Q: The target is fatty acid binding protein 1-B.1 from Danio rerio: MSFTGKYQLESQEGFVEFMKAVGLPDDMIEKGKDIKSVSEIEENGNQFKVTVTTGSKVLTNSFTIGQEADIETLTGERVKTIVNREGNKLKVVLNRITSITELVDANTLVNTLTLGGLVYKRISKRVA

The starting antibody Fv is: VH: QVQLVQSGAEVKKPGSSVKVSCKASGYISDKTYIHWVRQAPGQGLEWMGEIRPKKGTTDYNQRFKGRVTITADESTSTAYMELSSLRSEDTAVYYCARHDLDDGSFLPIWGQGTLVTVSS VL: DIVMTQTPLSLSVTPGQPASISCRSSQSLTFFFYDTGLHWYLQKPGQSPQLLIYEVDNRFSGVPDRFSGSGSGTDFTLKISRVEAEDVGVYYCMQSLFTPRTFGQGTKLEIK

Folding the sequences together gives this model.
């Protein structure tokens, strides 16, 4: 299956516990519970461009599978890392966080962030 | 329009405790947060901790090593900060400050400050 | 703890001239889901702190438009386009994204 498409965030799991471990105070966690975002993925061979939009904020990363890239994280940190692909999964390690992005079916994109024993899932549906 | 009114100045001996009150004149919602910030003479601002009064949830600056306790009484719309095992370096003006999640700003409302003097 | 470093610590400005205060955080204050939790306060002589700018560049109600904020990541700036006598006091930046919340050491602004 191709990752190319536009995906709208539908639900989140494990947000509160994950963000507590990251060091966010209660008021920030409360603000973030109902975040809506759109992910746009452009796949061309092994080259990817991933754009995440939340309100007016935009985060864009471009990388080639298996090659070192500078990836900007959710916290604005830039990390030199390698994105690997296994079928319908993209896997990358960003310091202490492992990110797995999977097409679980033609219309469902799941991004799973793992920090120690904590798991934060973002479930998005294809809209284009 | 919300105001925060704090209790009056105090003079304390080393080793004792102080409890400063902060009364809100307006409504306290489940999205209201009260913070405590202190300022030693001639020094900058230091965040001590916060409380979400409707839930009783607190967070503390660990620099105080468990010497600070923040509480709230919903029935009187009053928050309290208690600092124990006082030292001379705890001499400061203690401020309470407030924000509500729905307002979009951060700590727009401050109390008048309470001077706590720790001397032998 | 996130250290907030202000420069300069003191400045003396001729009335009507611009002023600029820098605030640098020891780690990024960017978190994609949130507005950047970087705020500016003014403490006038003998007064409680008052909010000037919240979330980098939003002026609080009643704050003159000669005050502006900018920046991202670790580097932030407060600018006063034309300093007036009423602007005298100590300016603090503050981060609210991570616990413990931390302030810069302050910048004292004086009129010369």
């Amino acid at each position: 299956m191709s990752f190319t498409g536009k995906y709208q965030l539908e639900s989140q799991e494990g947000f509160v516990e994950f963000m507590k471990a990251v060091g966010l105070p209660d008021d920030m966690i409360e603000k973030g519970k109902d975040i809506k975002s759109v992910s746009e993925i452009e796949e061309n061979g092994n080259q990817f461009k991933v754009t995440v939009t939340t309100g007016s904020k935009v985060l864009t990363n471009s990388f080639t599978i298996g090659q070192e890239a500078d990836i900007e994280t959710l916290t604005g940190e830039r990390v030199k890392t390698i994105v690997n692909r296994e079928g319908n999964k993209l896997k990358v390690v960003l310091n202490r966080i492992t990110s797995i992005t999977e097409l679980v079916d033609a219309n469902t994109l799941v991004n799973t962030l793992t920090l120690g024993g904590l798991v934060y899932k973002r479930i998005s549906k294809r809209v284009a | 329009q919300v105001q925060l009114v704090q209790s009056g100045a105090e003079v304390k001996k080393p080793g004792s405790s102080v409890k400063v009150s902060c009364k809100a004149s307006g409504y306290i919602s489940d999205k209201t947060y009260i913070h405590w910030v202190r300022q030693a003479p001639g020094q900058g601002l230091e965040w001590m901790g916060e409380i979400r009064p409707k839930k009783g949830t607190t967070d503390y600056n660990q620099r105080f090593k468990g010497r600070v306790t923040i509480t709230a009484d919903e029935s009187t719309s009053t928050a309290y900060m208690e600092l124990s095992s006082l030292r001379s370096e705890d001499t400061a003006v203690y401020y309470c400050a407030r924000h509500d999640l729905d307002d979009g700003s951060f700590l727009p409302i401050w109390g008048q400050g309470t001077l706590v003097t720790v001397s032998s | 703890d996130i250290v907030m470093t202000q420069t300069p610590l003191s400045l003396s400005v001729t009335p009507g001239q611009p002023a600029s205060i820098s605030c640098r955080s020891s780690q990024s204050l960017t978190f994609f889901f949130y507005d950047t939790g970087l705020h500016w306060y003014l403490q006038k002589p003998g007064q409680s702190p008052q909010l000037l700018i919240y979330e980098v560049d939003n002026r609080f109600s009643g704050v003159p438009d000669r005050f502006s904020g900018s920046g991202s990541g670790t580097d932030f700036t407060l600018k006063i386009s034309r300093v007036e006598a009423e602007d005298v006091g100590v300016y603090y930046c503050m981060q609210s994204l991570f616990t413990p919340r931390t302030f810069g050491q302050g910048t004292k602004l004086e009129i010369k």

A: Every structure and outcome here is a prediction, as none of these binders has been made or measured.

Q: With H: and L: marking the sequentially numbered heavy and light chains, and target residues unprefixed, how does a candidate fare with glycine in place of H:Phe106, leucine in place of L:Phe32 and isoleucine in place of L:Ser96?

A: It is predicted to be deleterious, so the start remains the parent sequence. L:Phe32 lies against a broad patch including Val52, Thr54, Val58, Leu59 and Leu74. Leucine keeps the backbone hydrogen bond to Leu74 but leaves most of that patch for Met19 and Thr75. H:Gly106 gives up a faint contact with Asp27, and L:Ile96 stays peripheral. No single replacement can be blamed.

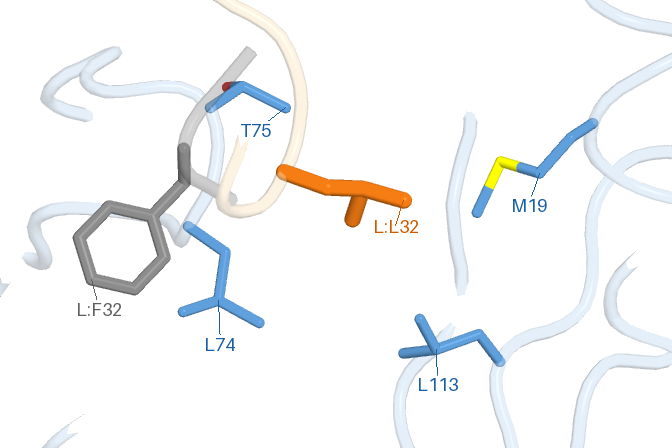
Leucine (orange) in place of L:Phe32 (gray, from the old binder laid onto the new pose), with target Met19, Leu74 and Thr75 in blue. Throughout, dashed lines are the polar contacts of just the one model drawn; the text follows the consensus of the predictions, so the two can differ.

Q: What about tyrosine in place of L:Phe98?

A: This is predicted to be beneficial, and it enters the parent sequence. The ring still rests on Leu24 and now also meets Gly23, though L:Leu97 loses contact with Met28. Tyrosine may suit this target loop because it preserves aromatic packing while adding a polar tip near exposed backbone.

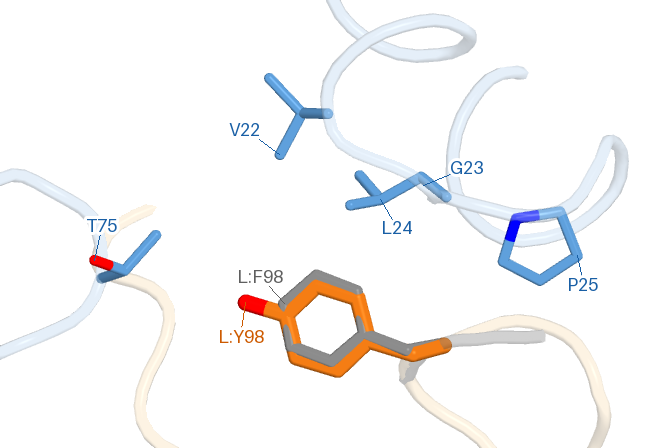
Tyrosine in place of L:Phe98, with target Val22, Gly23, Leu24 and Pro25.

Q: And isoleucine in place of H:Thr57, glutamate in place of L:Thr30 and valine in place of L:Thr99?

A: Together they are predicted to be neutral, and the parent sequence stands. H:Ile57 sits more closely against Asp26, and L:Glu30 trades contact with Gly76 for a salt bridge to Lys57. L:Val99 keeps the backbone hydrogen bond to Gly23 and adds Pro25. Meanwhile L:Phe32 loses Thr53, Thr54 and Lys57, so gains and losses may cancel.

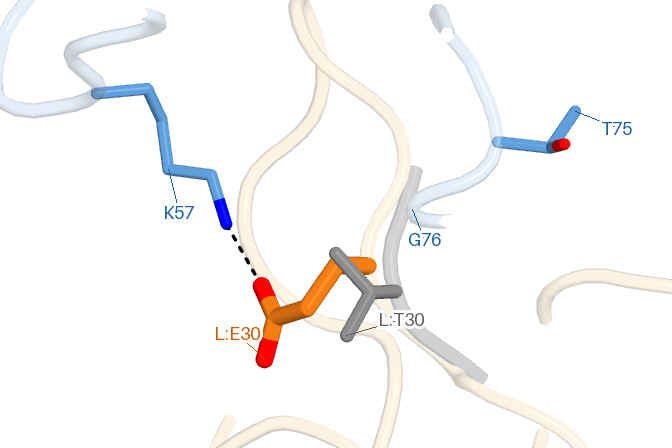
Glutamate in place of L:Thr30, with target Lys57, Thr75 and Gly76.

Q: What does valine in place of L:Tyr34 do?

A: It is predicted to be deleterious, leaving the parent sequence unchanged. Tyrosine covers Leu24, Met28, Lys31 and Gly32 and hydrogen-bonds to the Met28 backbone. Valine retains Met28 and Lys31 and gains a backbone hydrogen bond to Lys57, but lacks the reach and the hydroxyl. In this background, that loss appears to matter.

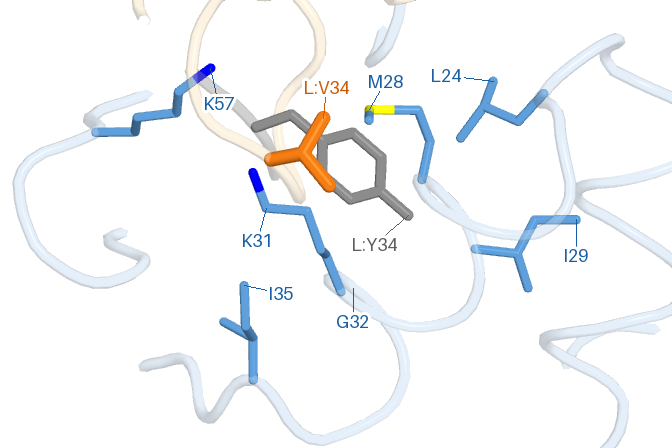
Valine in place of L:Tyr34, with target Leu24, Met28, Lys31, Gly32 and Lys57.

Q: How about combining isoleucine in place of H:Thr57, glutamate in place of L:Thr30 and valine in place of L:Tyr34?

A: The combination is predicted to be beneficial, and all three join the parent sequence. H:Ile57 again settles against Asp26, and L:Glu30 pairs with Lys57. L:Val34 only grazes the target, but L:Phe31 gains Val22 and Leu74, and L:Ser28 reaches Gly76. Valine alone is unfavorable, and the other two are neutral alongside L:Val99, so the effects seem to depend on context. The first light-chain binding loop may seat differently, though the contacts do not settle the cause.

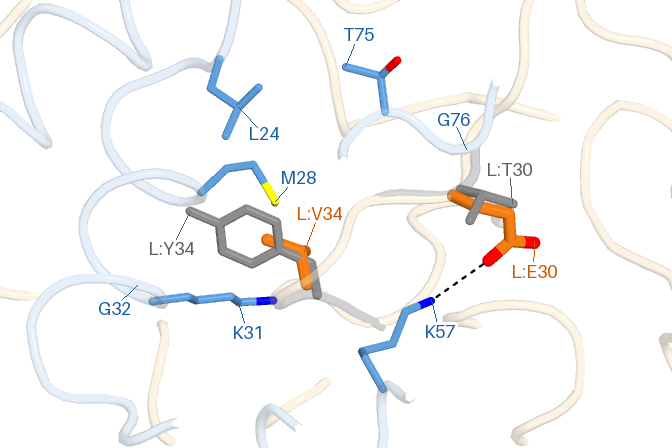
Valine in place of L:Tyr34 and glutamate in place of L:Thr30, with target Met28, Lys31, Lys57 and Gly76.

Q: What happens with tyrosine in place of L:Phe33?

A: That is predicted to be slightly beneficial and is carried forward. The ring keeps its contacts with Phe15, Met19, Leu24, Lys31, Gly32 and Thr54, and adds Ile35. Tyrosine also hydrogen-bonds to the Met28 backbone, as L:Tyr34 does in the starting design. Having that partner probably lets a hydroxyl fit into a largely nonpolar pocket.

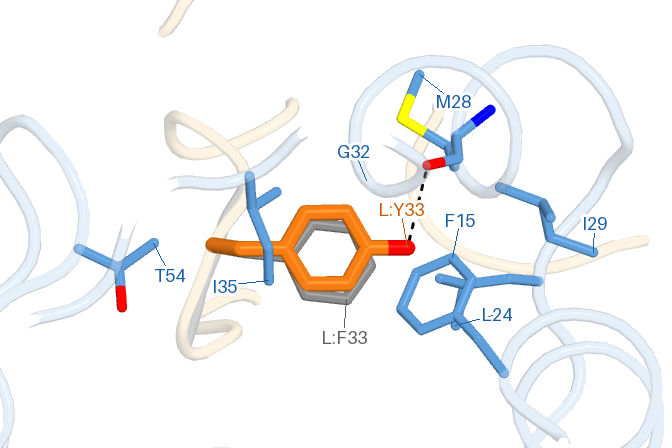
Tyrosine in place of L:Phe33, with target Phe15, Leu24, Met28, Gly32 and Ile35.

Q: And glycine in place of L:Val34?

A: The effect is predicted to be neutral, so valine stays. Valine merely brushes Met28, Lys31 and Lys57, which suggests there is little to lose by removing its side chain. Glycine makes a backbone hydrogen bond to Lys57, while L:Tyr33 loses Met19 and Leu24.

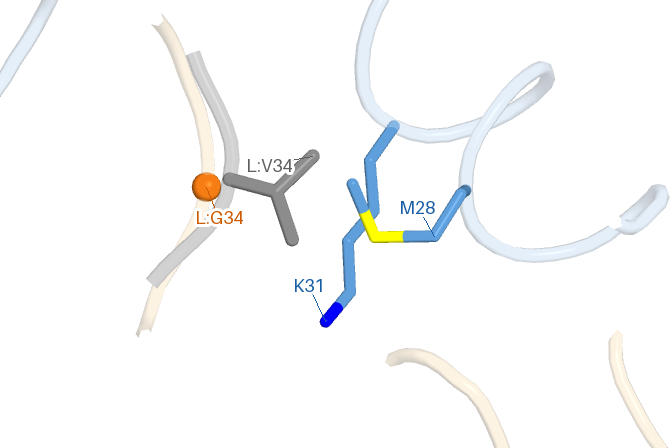
Glycine in place of L:Val34, with target Met28 and Lys31.

Q: What of histidine in place of H:Leu101, serine in place of L:Asp35 and histidine in place of L:Tyr98?

A: This candidate is predicted to be deleterious and is set aside. H:Leu101 lies along Asp27, Glu30 and Lys31 on a target helix, whereas histidine keeps only the Asp27 packing and makes a backbone hydrogen bond to Lys31. L:Ser35 drops the hydrogen bond to Ser56, and L:His98 only skims Gly23 and Leu24. Poorer packing by the more polar histidines is a plausible cause, but the three effects cannot be separated.

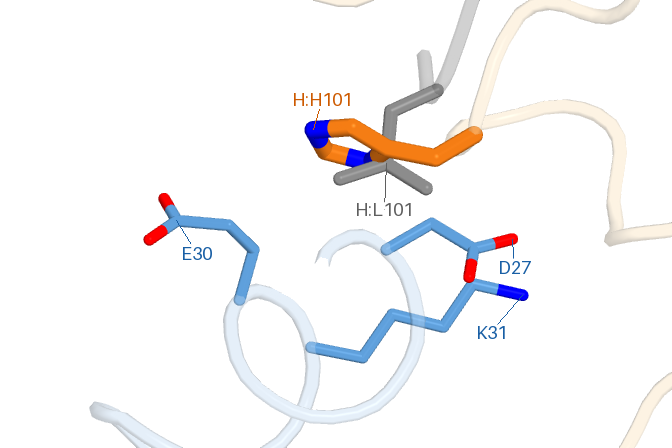
Histidine in place of H:Leu101, with target Asp27, Glu30 and Lys31.

Q: How does alanine in place of L:Val34 compare with the parent sequence?

A: It is predicted to be neutral and is not adopted. Like glycine, alanine exchanges valine's faint contacts for a backbone hydrogen bond to Lys57. L:Tyr33 again loses Met19 and Leu24, and L:Asp35 loses its bond to Ser56. In this background, these small residues seem interchangeable.

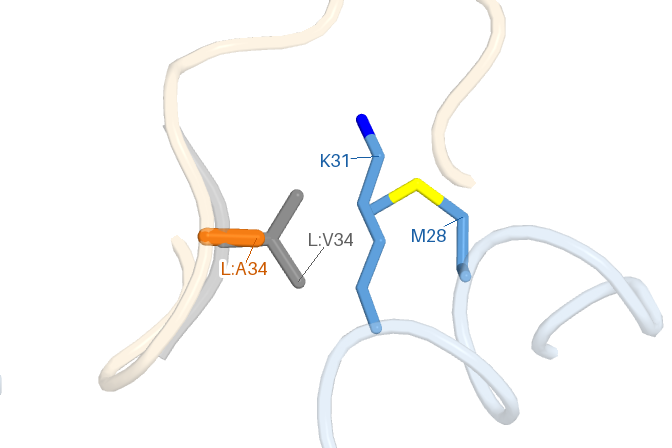
Alanine in place of L:Val34, with target Met28 and Lys31.

Q: What about tryptophan in place of L:Tyr33?

A: Tryptophan is predicted to be strongly deleterious, so tyrosine remains. It still touches Phe15, Met19, Lys31, Gly32 and Ile35 and bonds to the Met28 backbone, but loses Leu24 and Thr54. Nearby, the salt bridge from L:Glu30 to Lys57 disappears, L:Ser28 leaves Gly76 and L:Phe31 leaves Met19. The larger ring may fit only by displacing the surrounding loop.

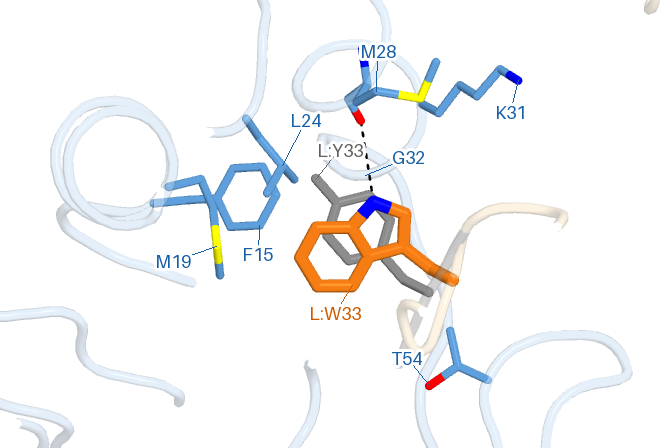
Tryptophan in place of L:Tyr33, with target Phe15, Met19, Leu24, Met28 and Thr54.

Q: And isoleucine in place of H:Leu101, tyrosine in place of L:Phe32 and glycine in place of L:Tyr33?

A: This set is predicted to be strongly deleterious, and none of it is kept. H:Ile101 touches the same helix residues as leucine. L:Tyr32 leaves Met19, gains Lys57, Val58 and Leu59, and hydrogen-bonds to Glu72. L:Gly33, however, gives up the pocket around Phe15, Met19 and Leu24, along with the bond to Met28. The emptied pocket is the likeliest cause, although no candidate isolates it.

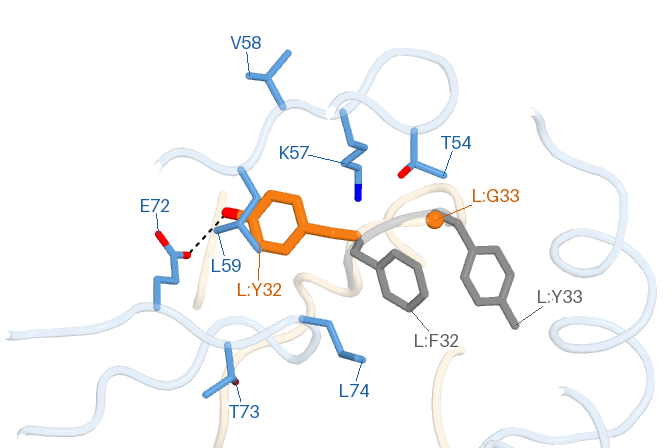
Tyrosine in place of L:Phe32 and glycine in place of L:Tyr33, with target Thr54, Lys57, Leu59, Glu72 and Leu74.

Q: What comes of asparagine in place of L:Thr99?

A: The replacement is predicted to be neutral, and the parent sequence keeps threonine. The hydrogen bond to Gly23 runs between backbones and survives with asparagine, as it does with valine, which probably explains the tolerance. An added contact with Pro25 brings no evident net gain.

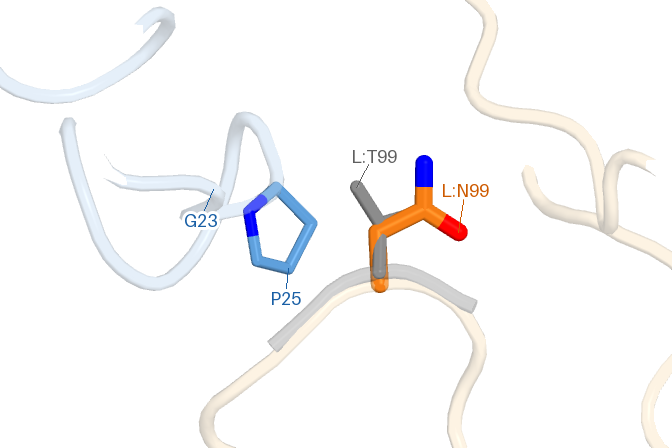
Asparagine in place of L:Thr99, with target Gly23 and Pro25.

Q: How about histidine in place of H:Ile57?

A: This too is predicted to be neutral, so isoleucine stays. Isoleucine rests against Asp26, while histidine hardly reaches it. That contact may be worth little, or its loss may be offset as H:Arg52 packs against Glu30 and L:Ser28 bonds to the Gly76 backbone.

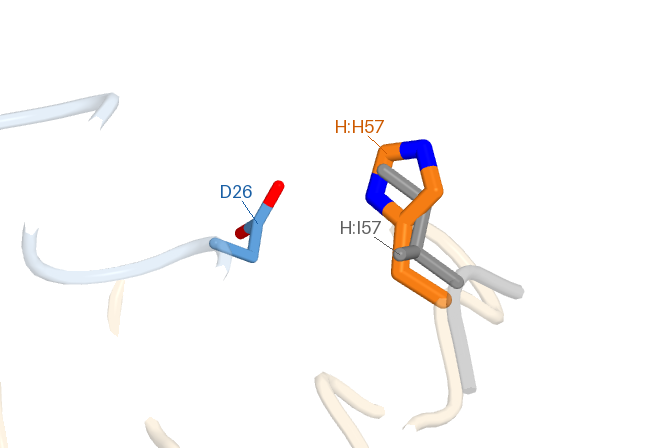
Histidine in place of H:Ile57, with target Asp26.

Q: And tyrosine in place of H:Arg52?

A: It is predicted to be neutral, and arginine is retained. Salt bridges to Asp26 and Glu30 give way to a glancing contact with Asp26, so the contacts do not readily explain the result. Such bridges can add little when water competes for the charges, and new packing elsewhere, such as L:Leu97 against Leu24, may compensate.

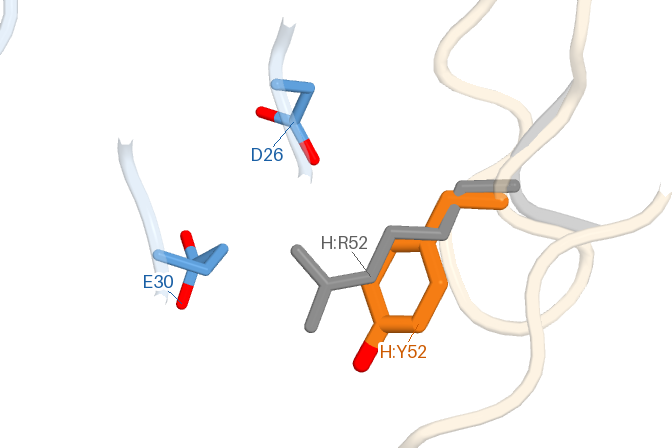
Tyrosine in place of H:Arg52, with target Asp26 and Glu30.

Q: Which design comes out best overall?

A: It is the current parent sequence: VH: QVQLVQSGAEVKKPGSSVKVSCKASGYISDKTYIHWVRQAPGQGLEWMGEIRPKKGITDYNQRFKGRVTITADESTSTAYMELSSLRSEDTAVYYCARHDLDDGSFLPIWGQGTLVTVSS VL: DIVMTQTPLSLSVTPGQPASISCRSSQSLEFFYVDTGLHWYLQKPGQSPQLLIYEVDNRFSGVPDRFSGSGSGTDFTLKISRVEAEDVGVYYCMQSLYTPRTFGQGTKLEIK

It differs from the start by H:Ile57, L:Glu30, L:Tyr33, L:Val34 and L:Tyr98. Together these are predicted to be strongly beneficial, and the interface is modelled with confidence.

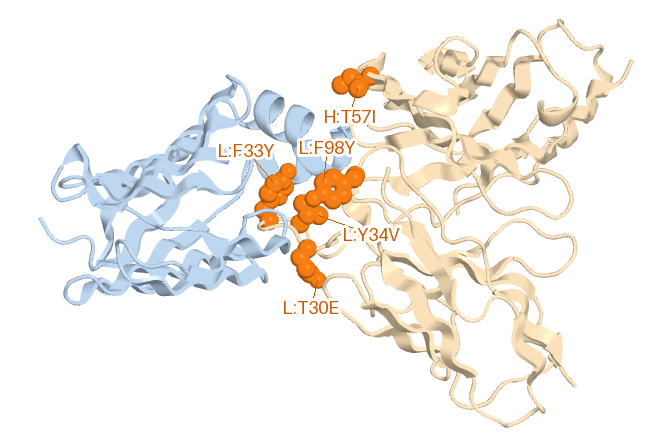
The whole final complex, with the target pale blue, the binder pale orange and the side chains that differ from the start as orange spheres.

Q: What does this target want from a binder?

A: The predictions favor an aromatic core in the first light-chain binding loop. L:Phe31 and L:Phe32 cover Met19 and Leu74, while L:Tyr33 fills the pocket by Phe15 and bonds to the Met28 backbone, with phenylalanine a close second there. They also favor L:Tyr98 against Gly23 and Leu24, and an acidic L:Glu30 facing Lys57 when combined with L:Val34 and H:Ile57.

Along the target helix, the model places aliphatic H:Leu101 over Asp27, Glu30 and Lys31. It also pairs L:Arg101 with Asp27, L:Glu55 with Lys31 and H:Tyr33 with Asp26, although no candidate varies those three. There is latitude at H:Arg52, H:Ile57 and L:Thr99, and L:Val34 can be smaller.

The predictions argue against tryptophan in place of L:Tyr33, and against valine in place of L:Tyr34 without its accompanying replacements. Less certainly, because the evidence comes from combinations, they disfavor glycine in place of L:Tyr33, leucine in place of L:Phe32, and histidine in place of H:Leu101 or L:Tyr98.